The target is the TipAS antibiotic-recognition domain-containing protein from Actinomycetes.

Target sequence: MDVMLQGFNDAYEAEVVERWGRAAFEASNQWWHGKSVHQQLDWKSNAEALLTRWREIQEEGHEPDSVVAQEHAAVHLDWFAAIPGTPMHDGDEEKSAAMLLGAADQYESDPDFHLSFGGAAAARFAAAALRSHVQQH

Starting nanobody, numbered sequentially along the chain: QVQLVESGGGLVQPGGSLRLSCAASGFTVGDHGMYWVRQAPGKGPEWLSHMTAGGGLTKYTDSVKGRFTISRDNAKNTLYLQMNSLKPDDTAVYYCVALDLDNPIRYYWGQGTQVTVSS

Backbone model:
Amino acid sequence: MDVMLQGFNDAYEAEVVERWGRAAFEASNQWWHGKSVHQQLDWKSNAEALLTRWREIQEEGHEPDSVVAQEHAAVHLDWFAAIPGTPMHDGDEEKSAAMLLGAADQYESDPDFHLSFGGAAAARFAAAALRSHVQQH
Amino acid sequence: QVQLVESGGGLVQPGGSLRLSCAASGFTVGDHGMYWVRQAPGKGPEWLSHMTAGGGLTKYTDSVKGRFTISRDNAKNTLYLQMNSLKPDDTAVYYCVALDLDNPIRYYWGQGTQVTVSS
């Protein structure tokens, strides 16, 4: 999900609809546009902090399956669960695992996400930690 | 003002059960990621269980999986931890923790409730 790069997911309607369905796109998009400007800025700031923390953990030399990394994976899961239209928000365990694995694949492969994490190493680390989170839970 | 108040701790024999409660005020428990964390004397904190906002996906650490159950009652704005088959190693202070995703990202902690498992 490229929710941090644009006005949430406006620029990614076709991709989100293809992967997750129109109902999911509409729920998350309506939720975003229901926010005030201040609330949107707060959400974006928190998303940046989420990704910065992944870089910090990686630079401190922790393993992807360490307690520190897995605690942050739980925060990342909560971040998704706060967004209406996600399977995490709906409590769908199987689809939630699939979305986390899909996010890990995107973080690892997409140069825009590498920039957002502050480097490919941080993005690959986050991807490994999220995959580990799915396997352990 | 955000507050989390744990209760239900106490002294219990091995094999016994306890139910911890965490009464929340100043926010809605169903809108936040919620956690149970314990800390035994001389040890670091152990993050035991997690319940997500919304539909309430639950996760457990291996040491408690199958024995502990996290749940909530949104009408009472209360989080619970049902603890069964208690062992001496479960002796700790148990904390209710809420994740605040507003700026900045932070955790709110309760005061903790003591659980002692002893013969």

All structures and outcomes here are computed rather than measured, so real binding may differ.

The first candidate combines G33D and Y35E in the binder's CDR1 with L101I in CDR3, and is predicted to bind far more weakly than the starting design. Originally, G33 lies at the edge of target D78, Y35 hydrogen-bonds to it, and L101 rests against it while making a backbone hydrogen bond to target N46. The variant cannot be placed reliably on the target. Two new carboxylates near an aspartate could well be repelled, though no single replacement can be blamed.

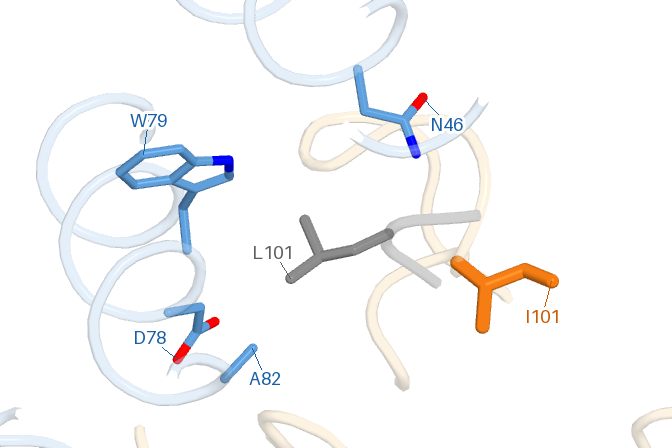
L101I, with the variant laid onto the earlier design's pose, showing the old side chain in gray, the new one in orange and target N46, D78, W79 and A82 in blue. The close-ups each come from a single predicted structure, whose polar contacts are dashed; the description keeps to bonds found in a majority of the models.

T52I, in CDR2 of the starting design, brings a large predicted loss. The threonine sits against target L77 and A81, and with isoleucine there is no dependable binding arrangement. Although these neighbors are nonpolar, the site may lack room for a larger side chain, or the loop may need the threonine hydroxyl.

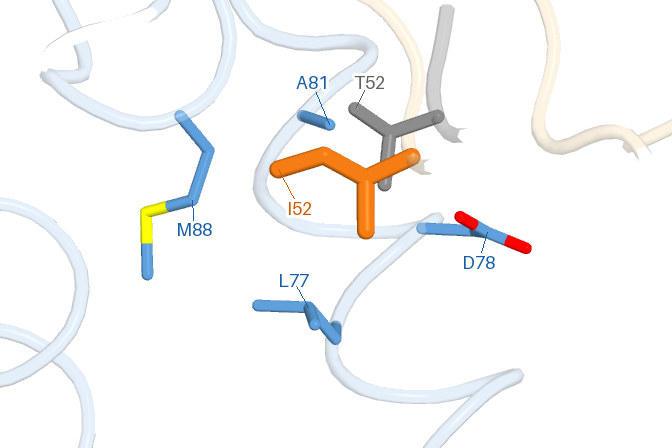
T52I with target L77, D78, A81 and M88.

With A53P, also in CDR2, predicted affinity rises. Alanine only brushes target A81, M88 and H89, whereas proline settles against target D78 and A81. Its compact ring probably fits the surface of this helix and may also steady the binder's loop. This candidate becomes the best design so far.

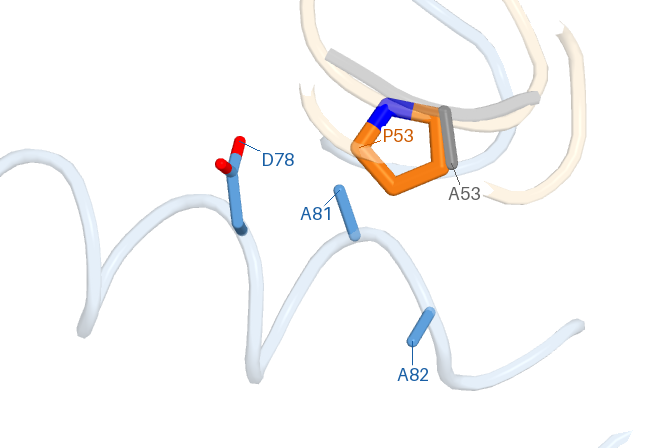
A53P with target D78, A81 and A82.

Adding P104G in CDR3 is computed to be favorable. Both proline and glycine only graze target N46, but nearby binder residues gain contacts: L101 now meets target W79, and I105 reaches target A49 and L50. A more flexible backbone may let these hydrophobic side chains seat more fully. P104G is carried forward with A53P.

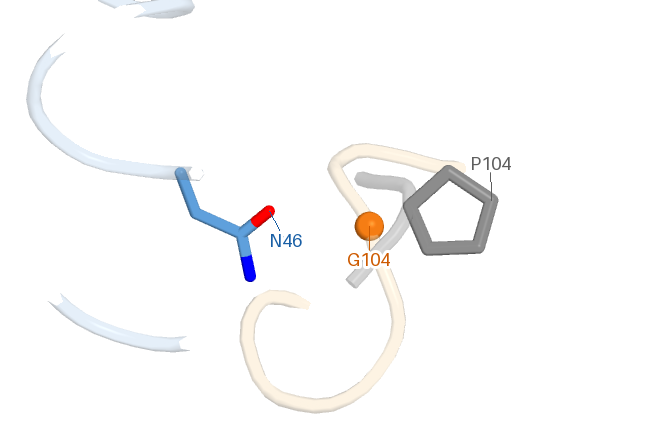
P104G beside target N46.

The next candidate carries P53H in CDR2 with L101M and D102R in CDR3, and predicted affinity falls sharply. H53 keeps contact with target A81 and A82 but trades proline's packing against target D78 for a backbone hydrogen bond. M101 retains leucine's contacts, position 102 stays peripheral, and binder I105 gains contact with target V75. These modest shifts do not explain so large a loss, and the replacements are dropped.

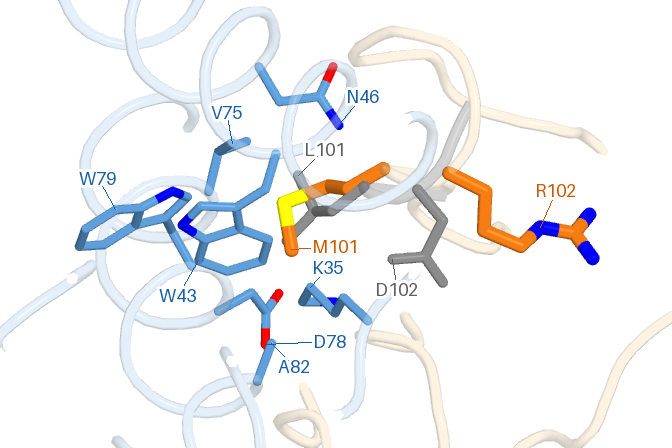
L101M and D102R with target K35, W43, N46, V75, D78, W79 and A82.

P53I alone is predicted to bind more weakly than the best design so far. Isoleucine lies against target D78 and A82 and makes a backbone hydrogen bond to D78, but gives up target A81. Binder L57 gains contact with target L77, while binder G55 loses its backbone hydrogen bond with target H89 and binder L101 parts from target W79. This suggests that proline helps position the interface beyond its immediate neighbors.

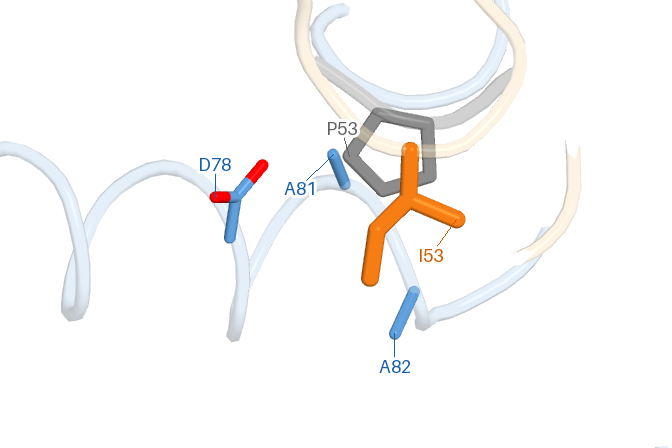
P53I with target D78, A81 and A82.

At the same position, P53Y is computed to be strongly unfavorable. Tyrosine touches target A81 and A82, with a backbone hydrogen bond to target D78 in place of proline's packing. Again binder G55 loses its bond to target H89, and binder L101 its contact with target W79. A bulky ring seems unable to reproduce the close fit of proline, which stays.

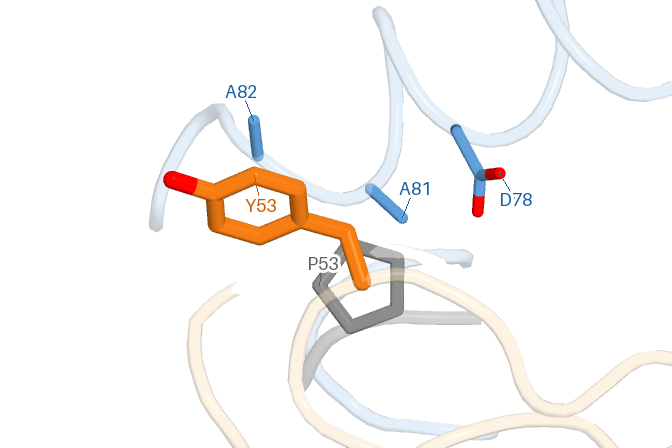
P53Y with target D78, A81 and A82.

Y35T in CDR1, together with G55S and T58I in CDR2, gives a large predicted loss. In the best design so far, Y35 rests on target A74 and hydrogen-bonds to target D78, G55 pairs backbone to backbone with target H89, and T58 just skims target H137. The variant's placement is too uncertain to read contacts from. Threonine is probably too short to do the tyrosine's job, but the other replacements may contribute.

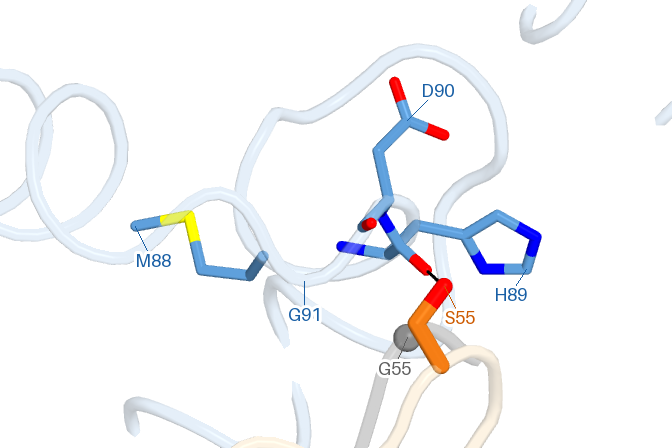
G55S with target M88, H89, D90 and G91.

Predicted affinity falls when Y35K, G55A and D102H are made together, one in each CDR. K35 loses tyrosine's contacts with target A74 and D78 and only grazes target E71. A55 preserves the backbone bond with target H89 and adds contact with target D90, while position 102 remains at the margin. Losing the tyrosine is the likeliest cause, although it is not tested alone.

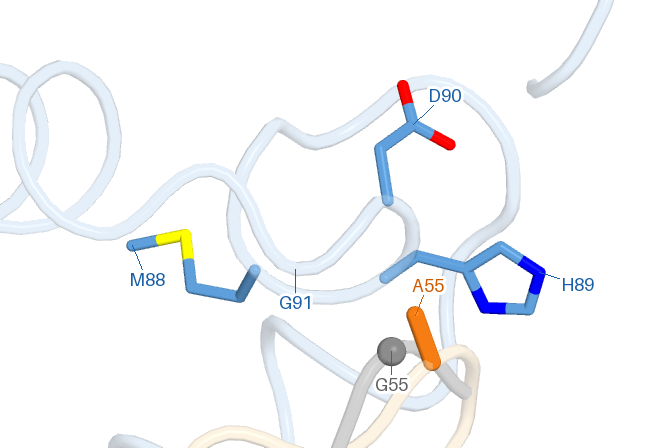
G55A with target M88, H89, D90 and G91.

The candidate with G33A in CDR1 is predicted to bind much more weakly. Glycine hardly reaches target D78, whereas alanine presses against it, and the binder's framework residue W47 loses both its hydrogen bond and its packing with target E71. Even a methyl group here may be enough to lever the binder away from another part of the helix.

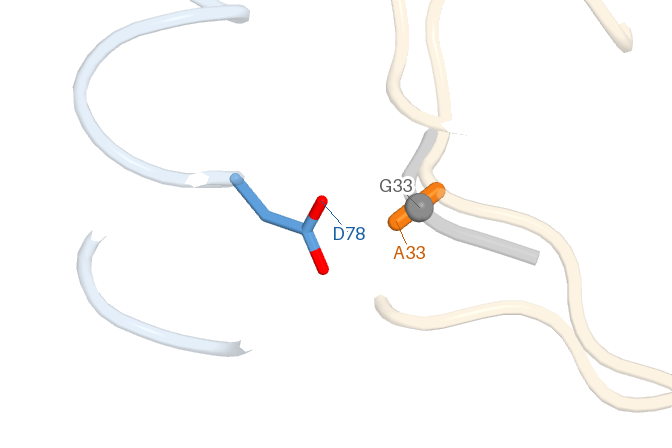
G33A beside target D78.

D100S, N103R and Y107K, all in CDR3, together yield a predicted gain. Position 100 has no lasting target contact before or after. R103 lightly touches target D42 as well as N46, K107 lightly touches target E71 as well as V75, and binder L101 loses its packing against target D78. These contacts do not account for the gain, but a more positive loop plausibly suits this acidic surface. No one replacement can take the credit, and all three join A53P and P104G in the best design so far.

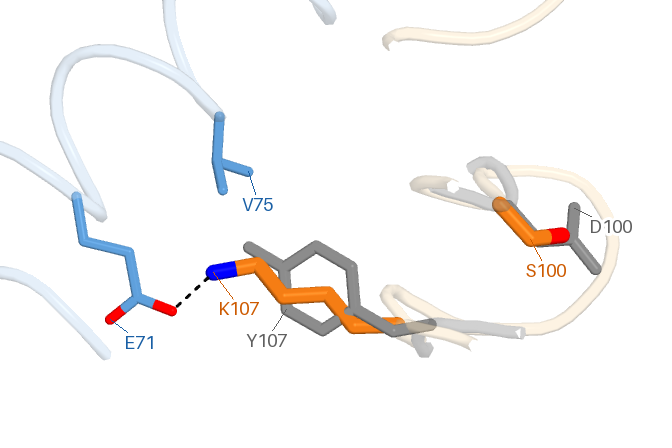
Y107K and D100S with target E71 and V75.

G33W makes predicted affinity fall steeply. Where the CDR1 glycine sat just within reach of target D78, there is now the largest side chain of all, and no trustworthy complex emerges. Taken with the alanine result, this suggests that the position has no room to spare.

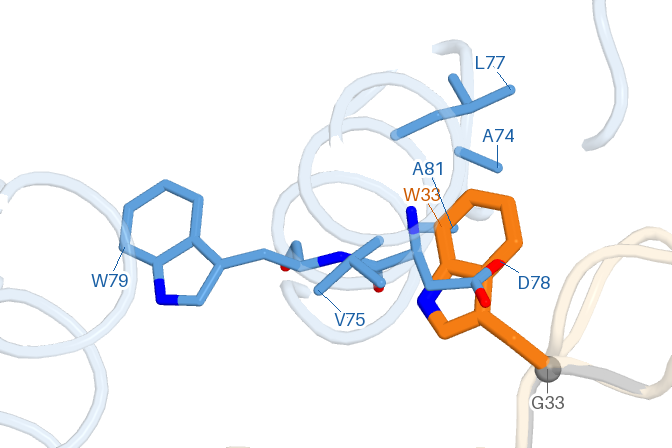
G33W, with the variant laid onto the earlier design's pose, among target A74, V75, L77, D78, W79 and A81.

In CDR3, L101H is computed to be highly unfavorable. The backbone hydrogen bond to target N46 survives, but leucine's contact with target W79 disappears, and a new contact between binder K59 and target H137 does not make up for it. The flat, polar imidazole is probably a poorer match than leucine for the space beside the tryptophan.

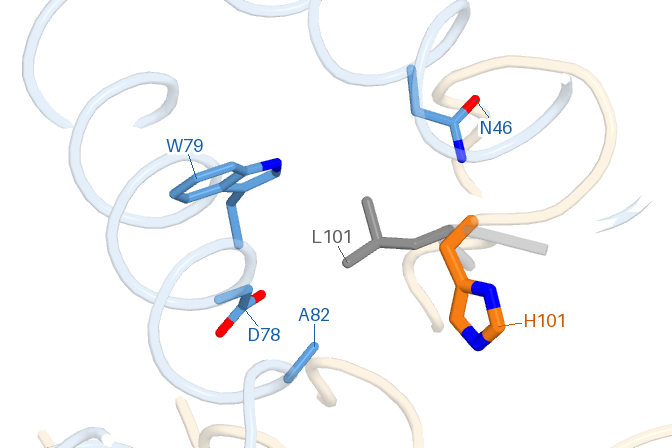
L101H with target N46, D78, W79 and A82.

The CDR2 replacement L57R produces a large predicted loss. Leucine nestles against target M88, G91 and E93, while the arginine variant has no well-defined position on the target. Despite the acidic residues nearby, this spot appears to call for a compact nonpolar group rather than a long, charged one.

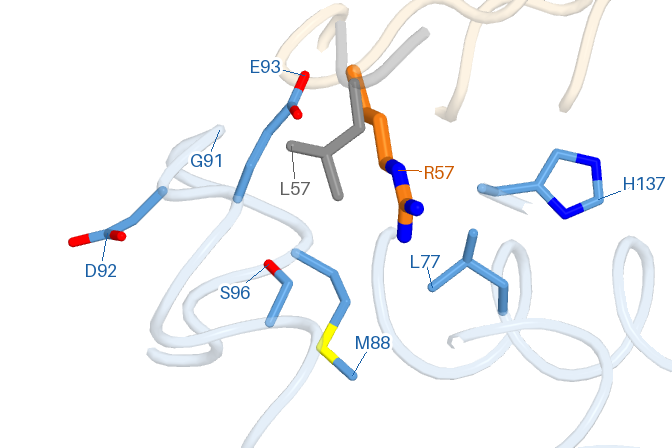
L57R with target L77, M88, G91, D92, E93, S96 and H137.

L57I leaves predicted affinity essentially unchanged. Isoleucine meets target M88, G91 and E93 just as leucine does, which suggests that size and hydrophobicity matter more here than where the side chain branches. Leucine is retained.

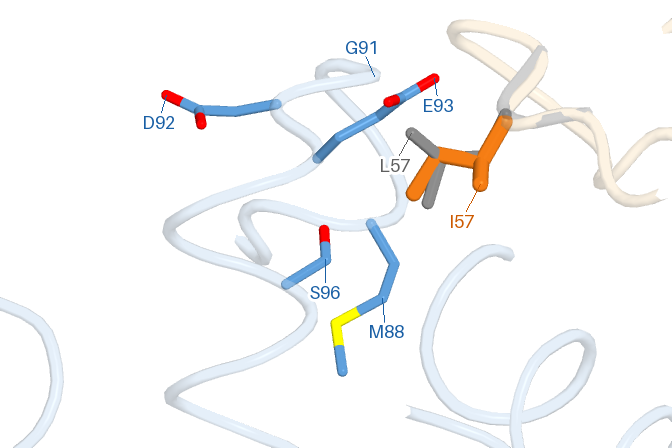
L57I with target M88, G91, D92, E93 and S96.

The best design overall carries A53P, D100S, N103R, P104G and Y107K. It is predicted to bind far more tightly than the starting nanobody, and its interface is modelled with confidence.

Final sequence: QVQLVESGGGLVQPGGSLRLSCAASGFTVGDHGMYWVRQAPGKGPEWLSHMTPGGGLTKYTDSVKGRFTISRDNAKNTLYLQMNSLKPDDTAVYYCVALSLDRGIRKYWGQGTQVTVSS

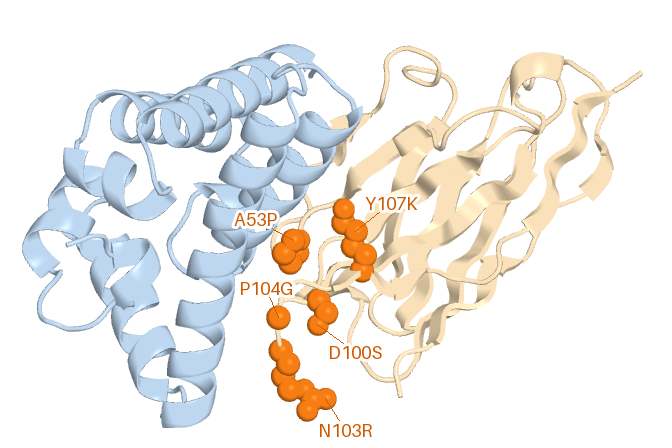
The whole final complex, with the target in pale blue, the binder in pale orange and the side chains that differ from the start as orange spheres.

The predictions favor a binder that fits closely around target D78 and its helix. Binder Y35 and H50 each hydrogen-bond to D78 and rest on target A74, a role suited to rings with a hydrogen-bonding group. Along the same helix, binder W47 meets target E71, binder T52 meets target L77, and binder L99 covers target V75 and D78, although W47, H50 and L99 are never varied. Small or compact residues are favored close to this helix: glycine at binder position 33, threonine at 52 and proline at 53.

On either side, the predictions favor aliphatic side chains supported by backbone hydrogen bonds. Binder G55 pairs with target H89, and leucine or isoleucine at binder position 57 lies against target M88, G91 and E93. In CDR3, L101 meets target W79 and I105 covers target N46, A49 and L50, apparently helped by G104, and the backbones of both L101 and G104 bond to target N46. A more positive rim on this loop also appears helpful, on the evidence of one combined candidate.

The changes to avoid in the binder, by these predictions, are added bulk at 33, 52 or 53, arginine at 57 and histidine at 101. Replacing Y35 or bringing acidic groups near target D78 also looks costly, though these changes occur only alongside others. An extra contact is not enough to make a predicted gain, especially when established contacts are lost elsewhere.